# Recognizing a Strand and Its Flanking Surface on an S33 Serine Aminopeptidase

A β-strand with free backbone groups offers hydrogen bonds to almost any partner strand, so a binder must draw much of its specificity from side chains. At this site, on a family S33 serine aminopeptidase from Bacillaceae, those side chains faced a mixed surface, with nonpolar groups lying among lysines and arginines.

Target sequence: MSISERYIQIGNEECLIHLPVKPNGYAILILGDRNHYIHNGSSFWMQHPVRKQLFDNLLNEGYTIFYSNQGGAHWGNERLSSITERLTKYVLKNEIVNEHIHIFAEGMGALIALRLMVNEFFQLRSVILFNPCIDIKAHYDDEKNNRFFYKRFIQEMTRAFEIEESEVEEMCIRLSMLIDEIPDEIPIRVFQAVYQAPYSPDSQARPLIRRLTEKQREVTATFFLPGKTLEQFSKPLISFFKAYEKDNLRK

Starting minibinder: SDVSFVRVKIEKDDNGDTIVTFTFRFNRRGRRERRVTITVYLDDDDPDRNEELLLYALDLIRELLFDAR

Predicted structure:
């Protein structure tokens, strides 16, 4: 464990880099949901049995895996996006990996993935979205249907973006408009539980698939029941990443 | 207005679960062909939920095909 990991700090956030025994030359950035933390040299991913099994499967395939602390409700804010970019640059400079990285984004981590996809200076090879929250305005509208969840969401947004409550809806609108700016060439695959999902499939994955289809993009989506756990998708995840790793396909 | 080839593939994953994959293609004048692939992972021990999942996927496919015109 310890000889296969690097612990670094970017700004005030802990970061982890997991190194495979036999590197395949590609890196995967993990973008987490609410409170996918790093704490005391460990992380949510290292402690959660299902997610650790996925990590082990990816490492066995030779992927370098890296991520920063995803503590709290970050809602895809600029601070975490900036830390993510700096961490990526560090990894590309210090590890022997291709500069076009893969992304695995879960939940609200999809909001950071969205920012990176529309960033013309950020080089992406492929993106997997797992039970995503990518349309934050749609999520805002969903939360209005329950006053407790709405109040919590507003408080979290004001904290995450350092804005006033009166500015939250406008921020959500602006951030959701980025979906229309996602470059055509970035391969995207969506995995979505149809029941008991943390974010509404009818507000998130389904409209996203429709919008990508309307934009004349190839679309791949996978739906499953809640009893199917993340590590059981290791093979289709790895297959998707590998499909876009040929040198003559992307630079 | 392009209705293109649709394929259904049925296979098993390593865990023995049935995978159903629907593939269809969109062709528009002056635009490249694109594919839409919708996959569902069924639980062989839960046929009622499998039916609900398949209906969810088919309803999404219907919606995508109507919107494509």
């Amino acid at each position: 464990m310890s000889i296969s990991e690097r612990y670094i700090q970017i700004g005030n956030e802990e970061c982890l880099i997991h190194l495979p025994v036999k590197p395949n030359g590609y890196a995967i950035l993990i973008l987490g949901d609410r409170n996918h933390y790093i704490h005391n040299g460990s992380s949510f991913w290292m402690q959660h049995p299902v997610r650790k099994q996925l990590f082990d499967n990816l490492l066995n395939e030779g992927y370098t895996i890296f991520y920063s602390n995803q503590g709290g409700a970050h809602w895809g804010n600029e601070r975490l996006s900036s830390i993510t970019e700096r961490l990526t640059k560090y990894v590309l400079k210090n590890e022997i990996v291709n500069e076009h990285i893969h992304i695995f984004a879960e939940g609200m981590g999809a909001l950071i993935a969205l920012r990176l996809m529309v960033n013309e200076f950020f080089q992406l090879r492929s993106v997997i979205l797992f039970n995503p929250c990518i349309d934050i305005k749609a999520h805002y509208d969903d939360e209005k249907n329950n006053r407790f969840f709405y109040k919590r969401f507003i408080q979290e947004m004001t904290r995450a973006f350092e804005i006033e409550e009166s500015e939250v809806e406008e921020m959500c609108i602006r951030l959701s408009m980025l979906i229309d700016e996602i470059p055509d060439e970035i391969p995207i695959r969506v995995f979505q539980a149809v029941y008991q999902a943390p974010y509404s499939p009818d507000s998130q994955a389904r409209p996203l698939i429709r919008r990508l289809t309307e934009k004349q993009r190839e679309v791949t989506a996978t739906f499953f029941l809640p009893g199917k756990t993340l590590e059981q998708f290791s093979k289709p995840l790895i297959s998707f990443f590998k499909a876009y790793e040929k040198d003559n396909l992307r630079k | 207005s392009d209705v293109s080839f649709v394929r259904v593939k049925i296979e098993k994953d390593d865990n023995g679960d049935t995978i159903v994959t629907f593939t269809f293609r969109f062709n528009r004048r002056g635009r490249r062909e694109r594919r839409v692939t919708i996959t569902v992972y069924l639980d062989d021990d839960d046929p009622d939920r499998n039916e609900e999942l398949l209906l969810y996927a088919l309803d999404l496919i219907r919606e995508l095909l109507f919107d494509a015109r």

The 69-residue binder paired its third strand with target residues Val219 to Phe223 and laid its helix over the surface around Phe223. Every structure and outcome here was computed, and none was measured in a laboratory. Each mutant was made from the best design so far and compared with it. Substitutions are in the binder, and all residues numbered above 69 belong to the target.

## 1. Arg35 to Lys

Arg35, in the third strand, made a main-chain hydrogen bond to the target's Val219. Predicted binding after substitution with lysine was essentially unchanged. Lysine preserved both the bond and the positive charge, and Arg35 was retained.

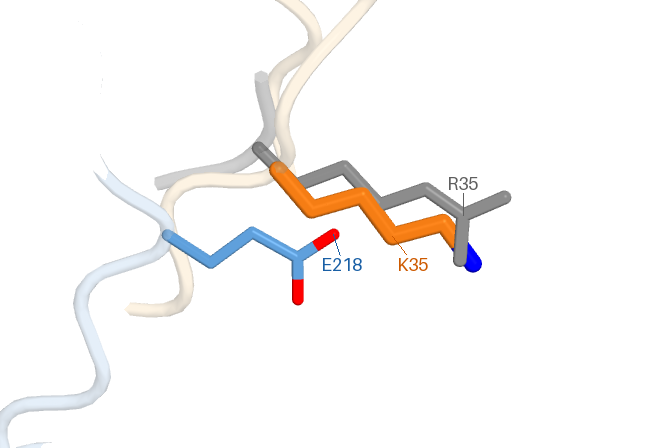
Arg35 to Lys near Glu218, with the old side chain in gray, the new one in orange and the target in blue. Dashes in these pictures mark polar contacts in a single prediction; only those that persist from model to model count as bonds in the text.

## 2. Leu60 to Tyr

Leu60, in the helix, rested against the target's Arg206 and Phe223. The affinity computed for tyrosine trailed that of the best design so far.

Tyr60 kept both contacts, reached Ile209 and hydrogen-bonded to the Arg206 backbone. Among other shifts, however, binder Tyr56 traded its bond to Asp202 for one to Arg206, and binder Leu64 left Thr213. The larger ring may have disturbed the seating of the helix. Leucine stayed.

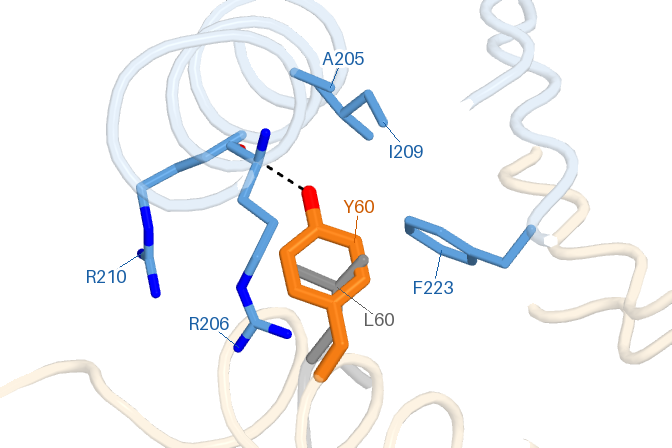
Leu60 to Tyr among target Ala205, Arg206, Ile209, Arg210 and Phe223.

## 3. Asn15 to Thr

Asn15, in a loop, hydrogen-bonded to the target's Gln232. Threonine was predicted to make no real difference. It bonded to Lys228 instead, apparently an even exchange, and was not carried forward.

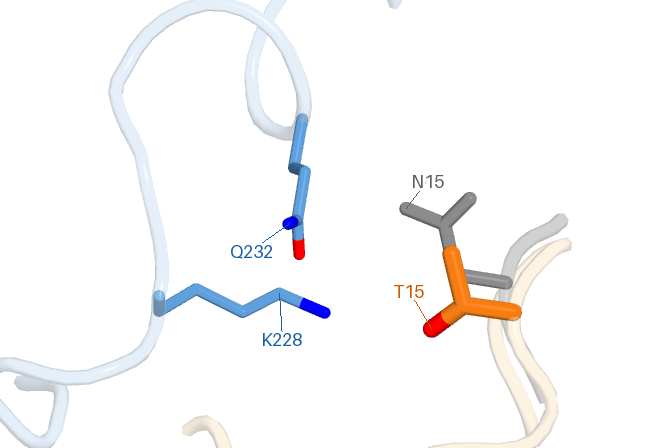
Asn15 to Thr beside target Lys228 and Gln232.

## 4. Thr37 to Asn

Thr37, in the third strand, paired with the main chain of target Val219 and Ala221 and touched Thr220. With asparagine, modelled binding remained about the same. All these contacts survived, as suits a position working mainly through its backbone. Threonine was kept.

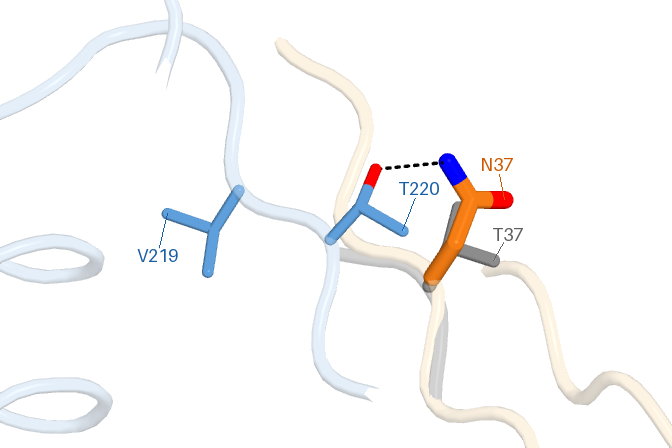
Thr37 to Asn beside target Val219 and Thr220.

## 5. Thr39 to Gln

Farther along that strand, Thr39 paired with the backbone of target Ala221 and Phe223 and lay against Thr222. The predicted affinity with glutamine exceeded that of the best design so far.

Gln39 kept these contacts and added hydrogen bonds to Arg189 and Thr222. Its longer side chain ends in an amide that both donates and accepts hydrogen bonds, and it probably reached partners that threonine could not. This mutant became the best design so far.

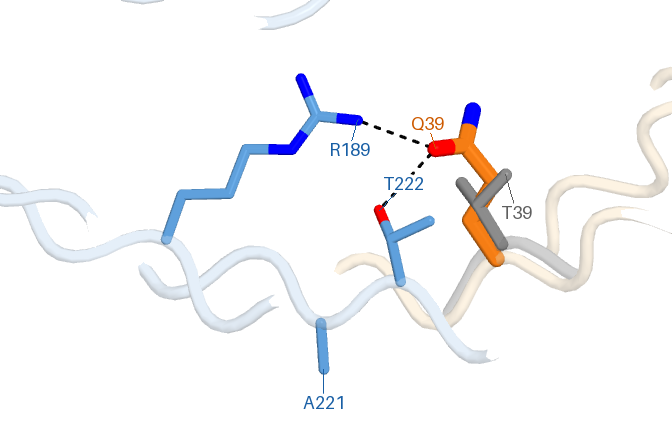
Thr39 to Gln with target Arg189, Ala221 and Thr222.

## 6. Asn27 to Leu

Asn27, in a loop, had no persistent contact with the target. Leucine was expected to have little effect on binding. It likewise found no partner, leaving its nonpolar surface unused, and was set aside.

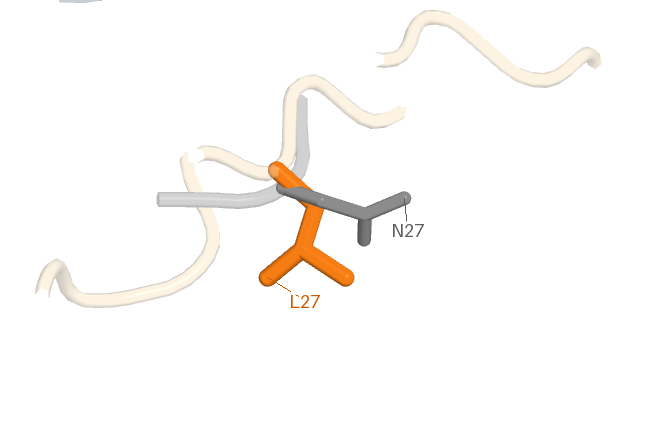
Asn27 to Leu, with no target residue close enough to be drawn.

## 7. Asp14 to Gln

The loop residue Asp14 lay against the target's Lys235 and formed a salt bridge with it. Computed binding held level after the change to glutamine. The amide stayed in contact and hydrogen-bonded to the lysine, suggesting that a charge was unnecessary here. Aspartate remained.

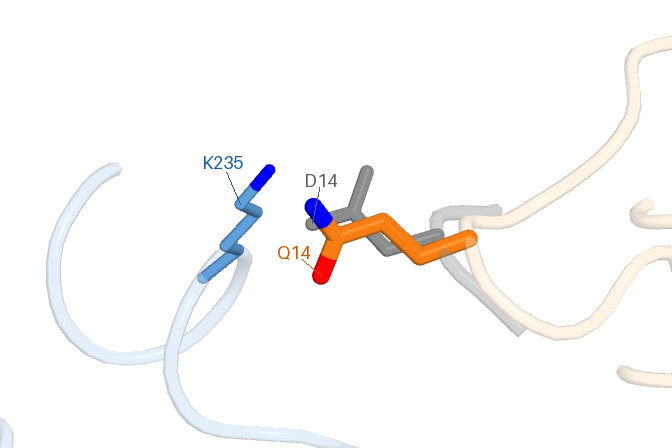
Asp14 to Gln beside target Lys235.

## 8. Ile10 to Val

Ile10, in the first strand, made no lasting contact with the target. Valine's predicted affinity roughly equalled that of the best design so far. This similar β-branched residue also stayed out of the interface and was not adopted.

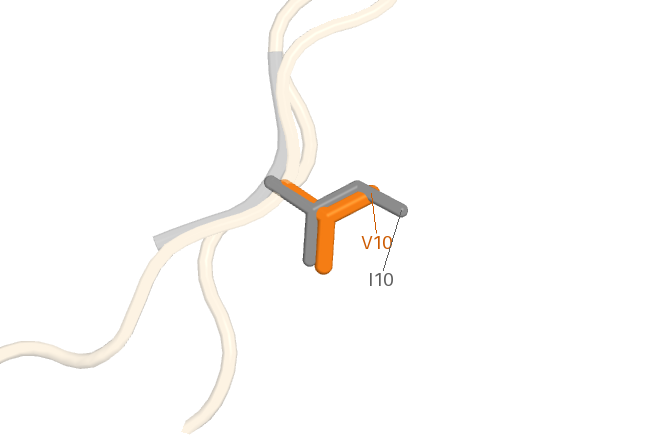
Ile10 to Val, with no target residue within drawing distance.

## 9. Asp14 to Glu

Asp14, the salt-bridge partner of target Lys235, was next lengthened to glutamate. The predicted effect was negligible. Glu14 touched the lysine without bridging to it, while binder Arg35 gained a salt bridge to Glu218. Together with the glutamine mutant, this suggested that the Lys235 ion pair counted for little. Asp14 was again retained.

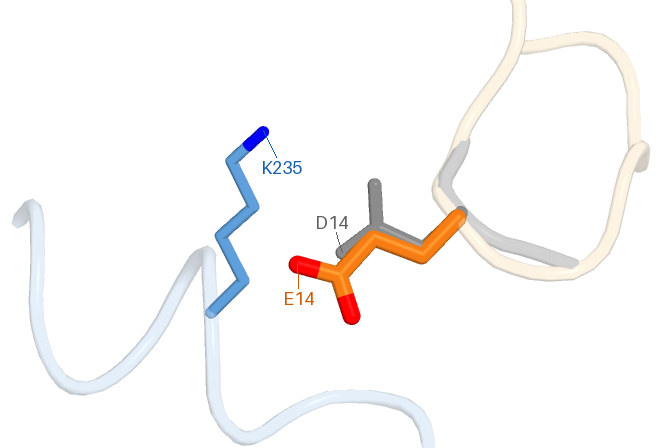
Asp14 to Glu beside target Lys235.

## 10. Leu53 to His

Leu53, in the helix, nestled among the target's Val194, Phe223, Phe224 and Leu225. Predicted binding was reduced by substitution with histidine.

His53 touched the same four residues. Binder Tyr41 gained contact with Phe224, but binder Arg49 and Glu52 no longer rested on Leu225 and Tyr195, respectively. A polar imidazole probably gave up favorable contact with water and gained little from this nonpolar patch. Leucine was kept.

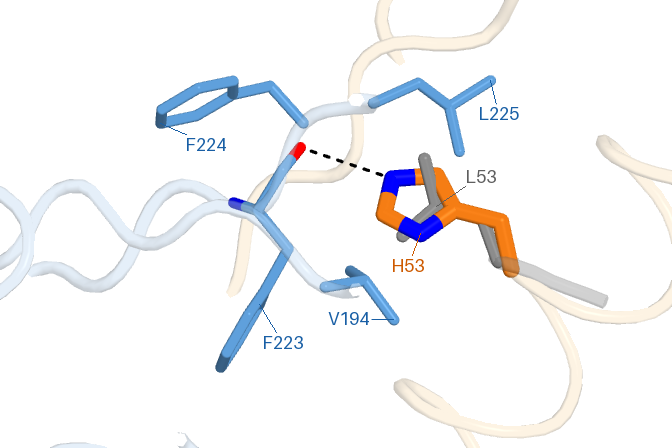
Leu53 to His among target Val194, Phe223, Phe224 and Leu225.

## 11. Leu53 to Ile

Leu53, in that same nonpolar patch, was then replaced by its isomer. The affinity modelled for isoleucine matched that of the best design so far. Ile53 kept all four neighbors, and binder Tyr41 again reached Phe224. Nonpolar character seemed to matter more than branching. Leu53 stayed.

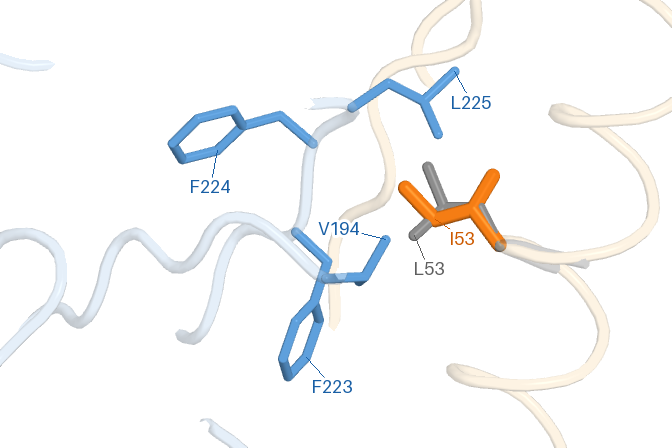
Leu53 to Ile among target Val194, Phe223, Phe224 and Leu225.

## 12. Thr37 to Val

Thr37, paired with target Val219 and Ala221 and touching Thr220, was changed to valine. The prediction was neither gain nor loss. Replacing the hydroxyl with a methyl left every contact intact, so neither substitution here revealed a side-chain preference. Threonine remained.

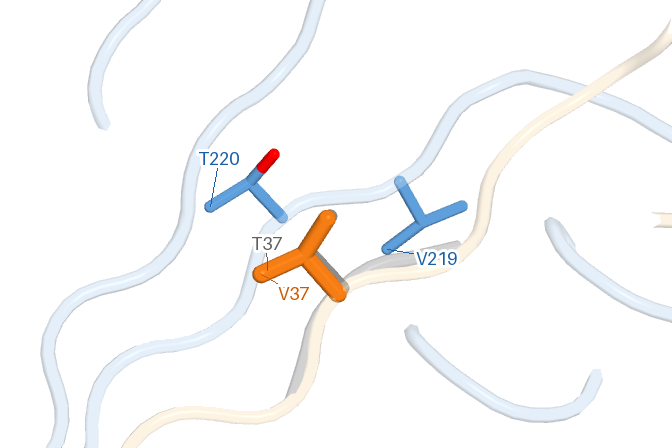
Thr37 to Val beside target Val219 and Thr220.

## 13. Asp67 to Ser

In the best design so far, Asp67, just beyond the helix, lay against target Arg210 in a salt bridge. Expected binding with serine was much the same. Ser67 left the arginine and touched Glu214. The bridge may have been dispensable because binder Glu63 also paired with Arg210. Serine was not adopted.

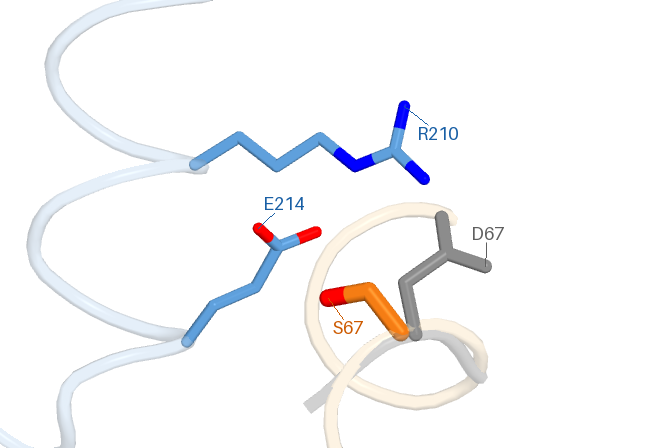
Asp67 to Ser near target Arg210 and Glu214.

## 14. Tyr56 to Phe

Tyr56, in the helix, covered the target's Val194 and Phe223 and hydrogen-bonded to Asp202. Phenylalanine gave a computed affinity on a par with the best design so far. It lost the hydrogen bond, kept both nonpolar contacts and added Pro201, suggesting that the ring did most of the work. Tyrosine was retained.

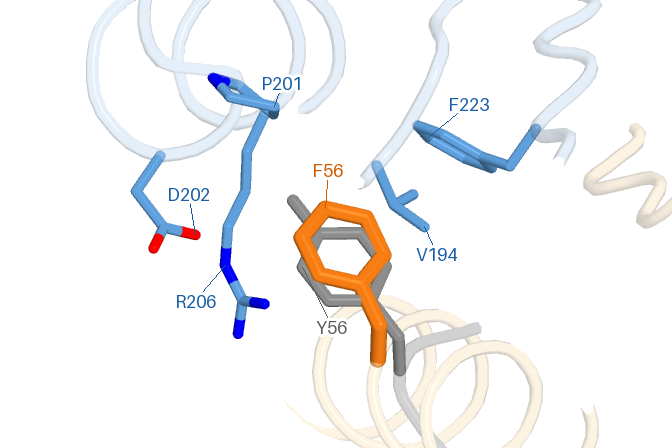
Tyr56 to Phe with target Val194, Pro201, Asp202, Arg206 and Phe223.

## 15. Tyr41 to Asp

Tyr41, in the third strand, paired with the target's Phe223 backbone and leaned on Thr222, Lys228 and Phe233. Aspartate was predicted to be an improvement.

Asp41 gave up Thr222 and Phe233 but kept the backbone bond and formed a salt bridge with Lys228, which binder Asp13 and Asp17 also engaged. Charge complementarity plausibly outweighed the lost aromatic contact, although more distant changes complicated that reading. Binder Phe26, Arg31 and Arg34 settled against Arg217, Gln216 and Glu218, respectively, while a few other contacts lapsed, including binder Glu52 with Tyr195 and Leu64 with Ile209. The substitution was carried forward.

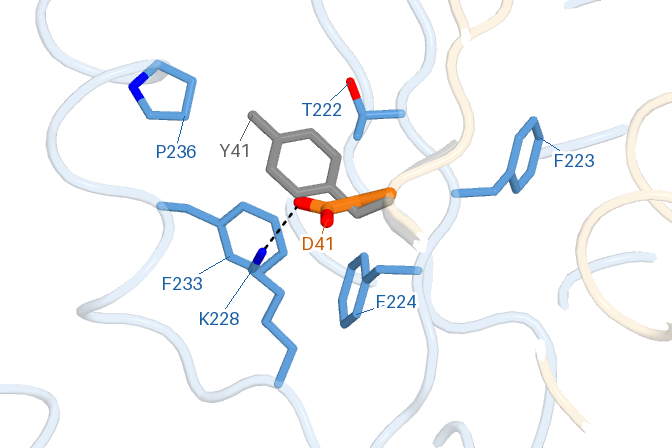
Tyr41 to Asp with target Thr222, Phe223, Phe224, Lys228, Phe233 and Pro236.

## The final design

The best design overall combined Thr39 to Gln with Tyr41 to Asp. It was predicted to bind better than the starting design, and its interface was modelled with confidence.

Final sequence: SDVSFVRVKIEKDDNGDTIVTFTFRFNRRGRRERRVTIQVDLDDDDPDRNEELLLYALDLIRELLFDAR

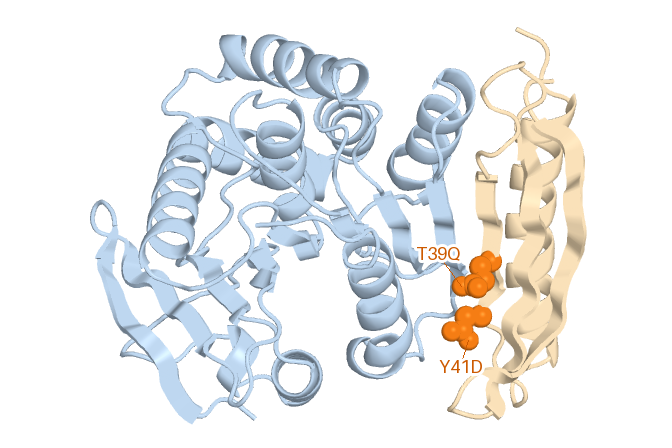
The final complex, with the target in pale blue, the binder in pale orange and the substituted side chains as orange spheres.

## What this target wants

The predictions favored a strand paired with target Val219, Ala221 and Phe223 through binder positions 35, 37, 39 and 41. Positions 35 and 37 tolerated the replacements tried. Position 39 did better with a long amide reaching Arg189 and Thr222, and position 41 with a carboxylate beside Lys228.

On the helix, they favored an aliphatic residue at 53 and leucine at 60, with either tyrosine or phenylalanine serving at 56, all gathered around target Phe223. Binder Asp59 and Glu63 complemented Arg206 and Arg210 but were never varied.

The predictions argued against a polar ring at 53 and a bulky one at 60, even where the new residue kept or added contacts. They gave no reason to prefer the alternatives tried at peripheral positions 14, 15 and 67, or at 10 and 27, outside the interface.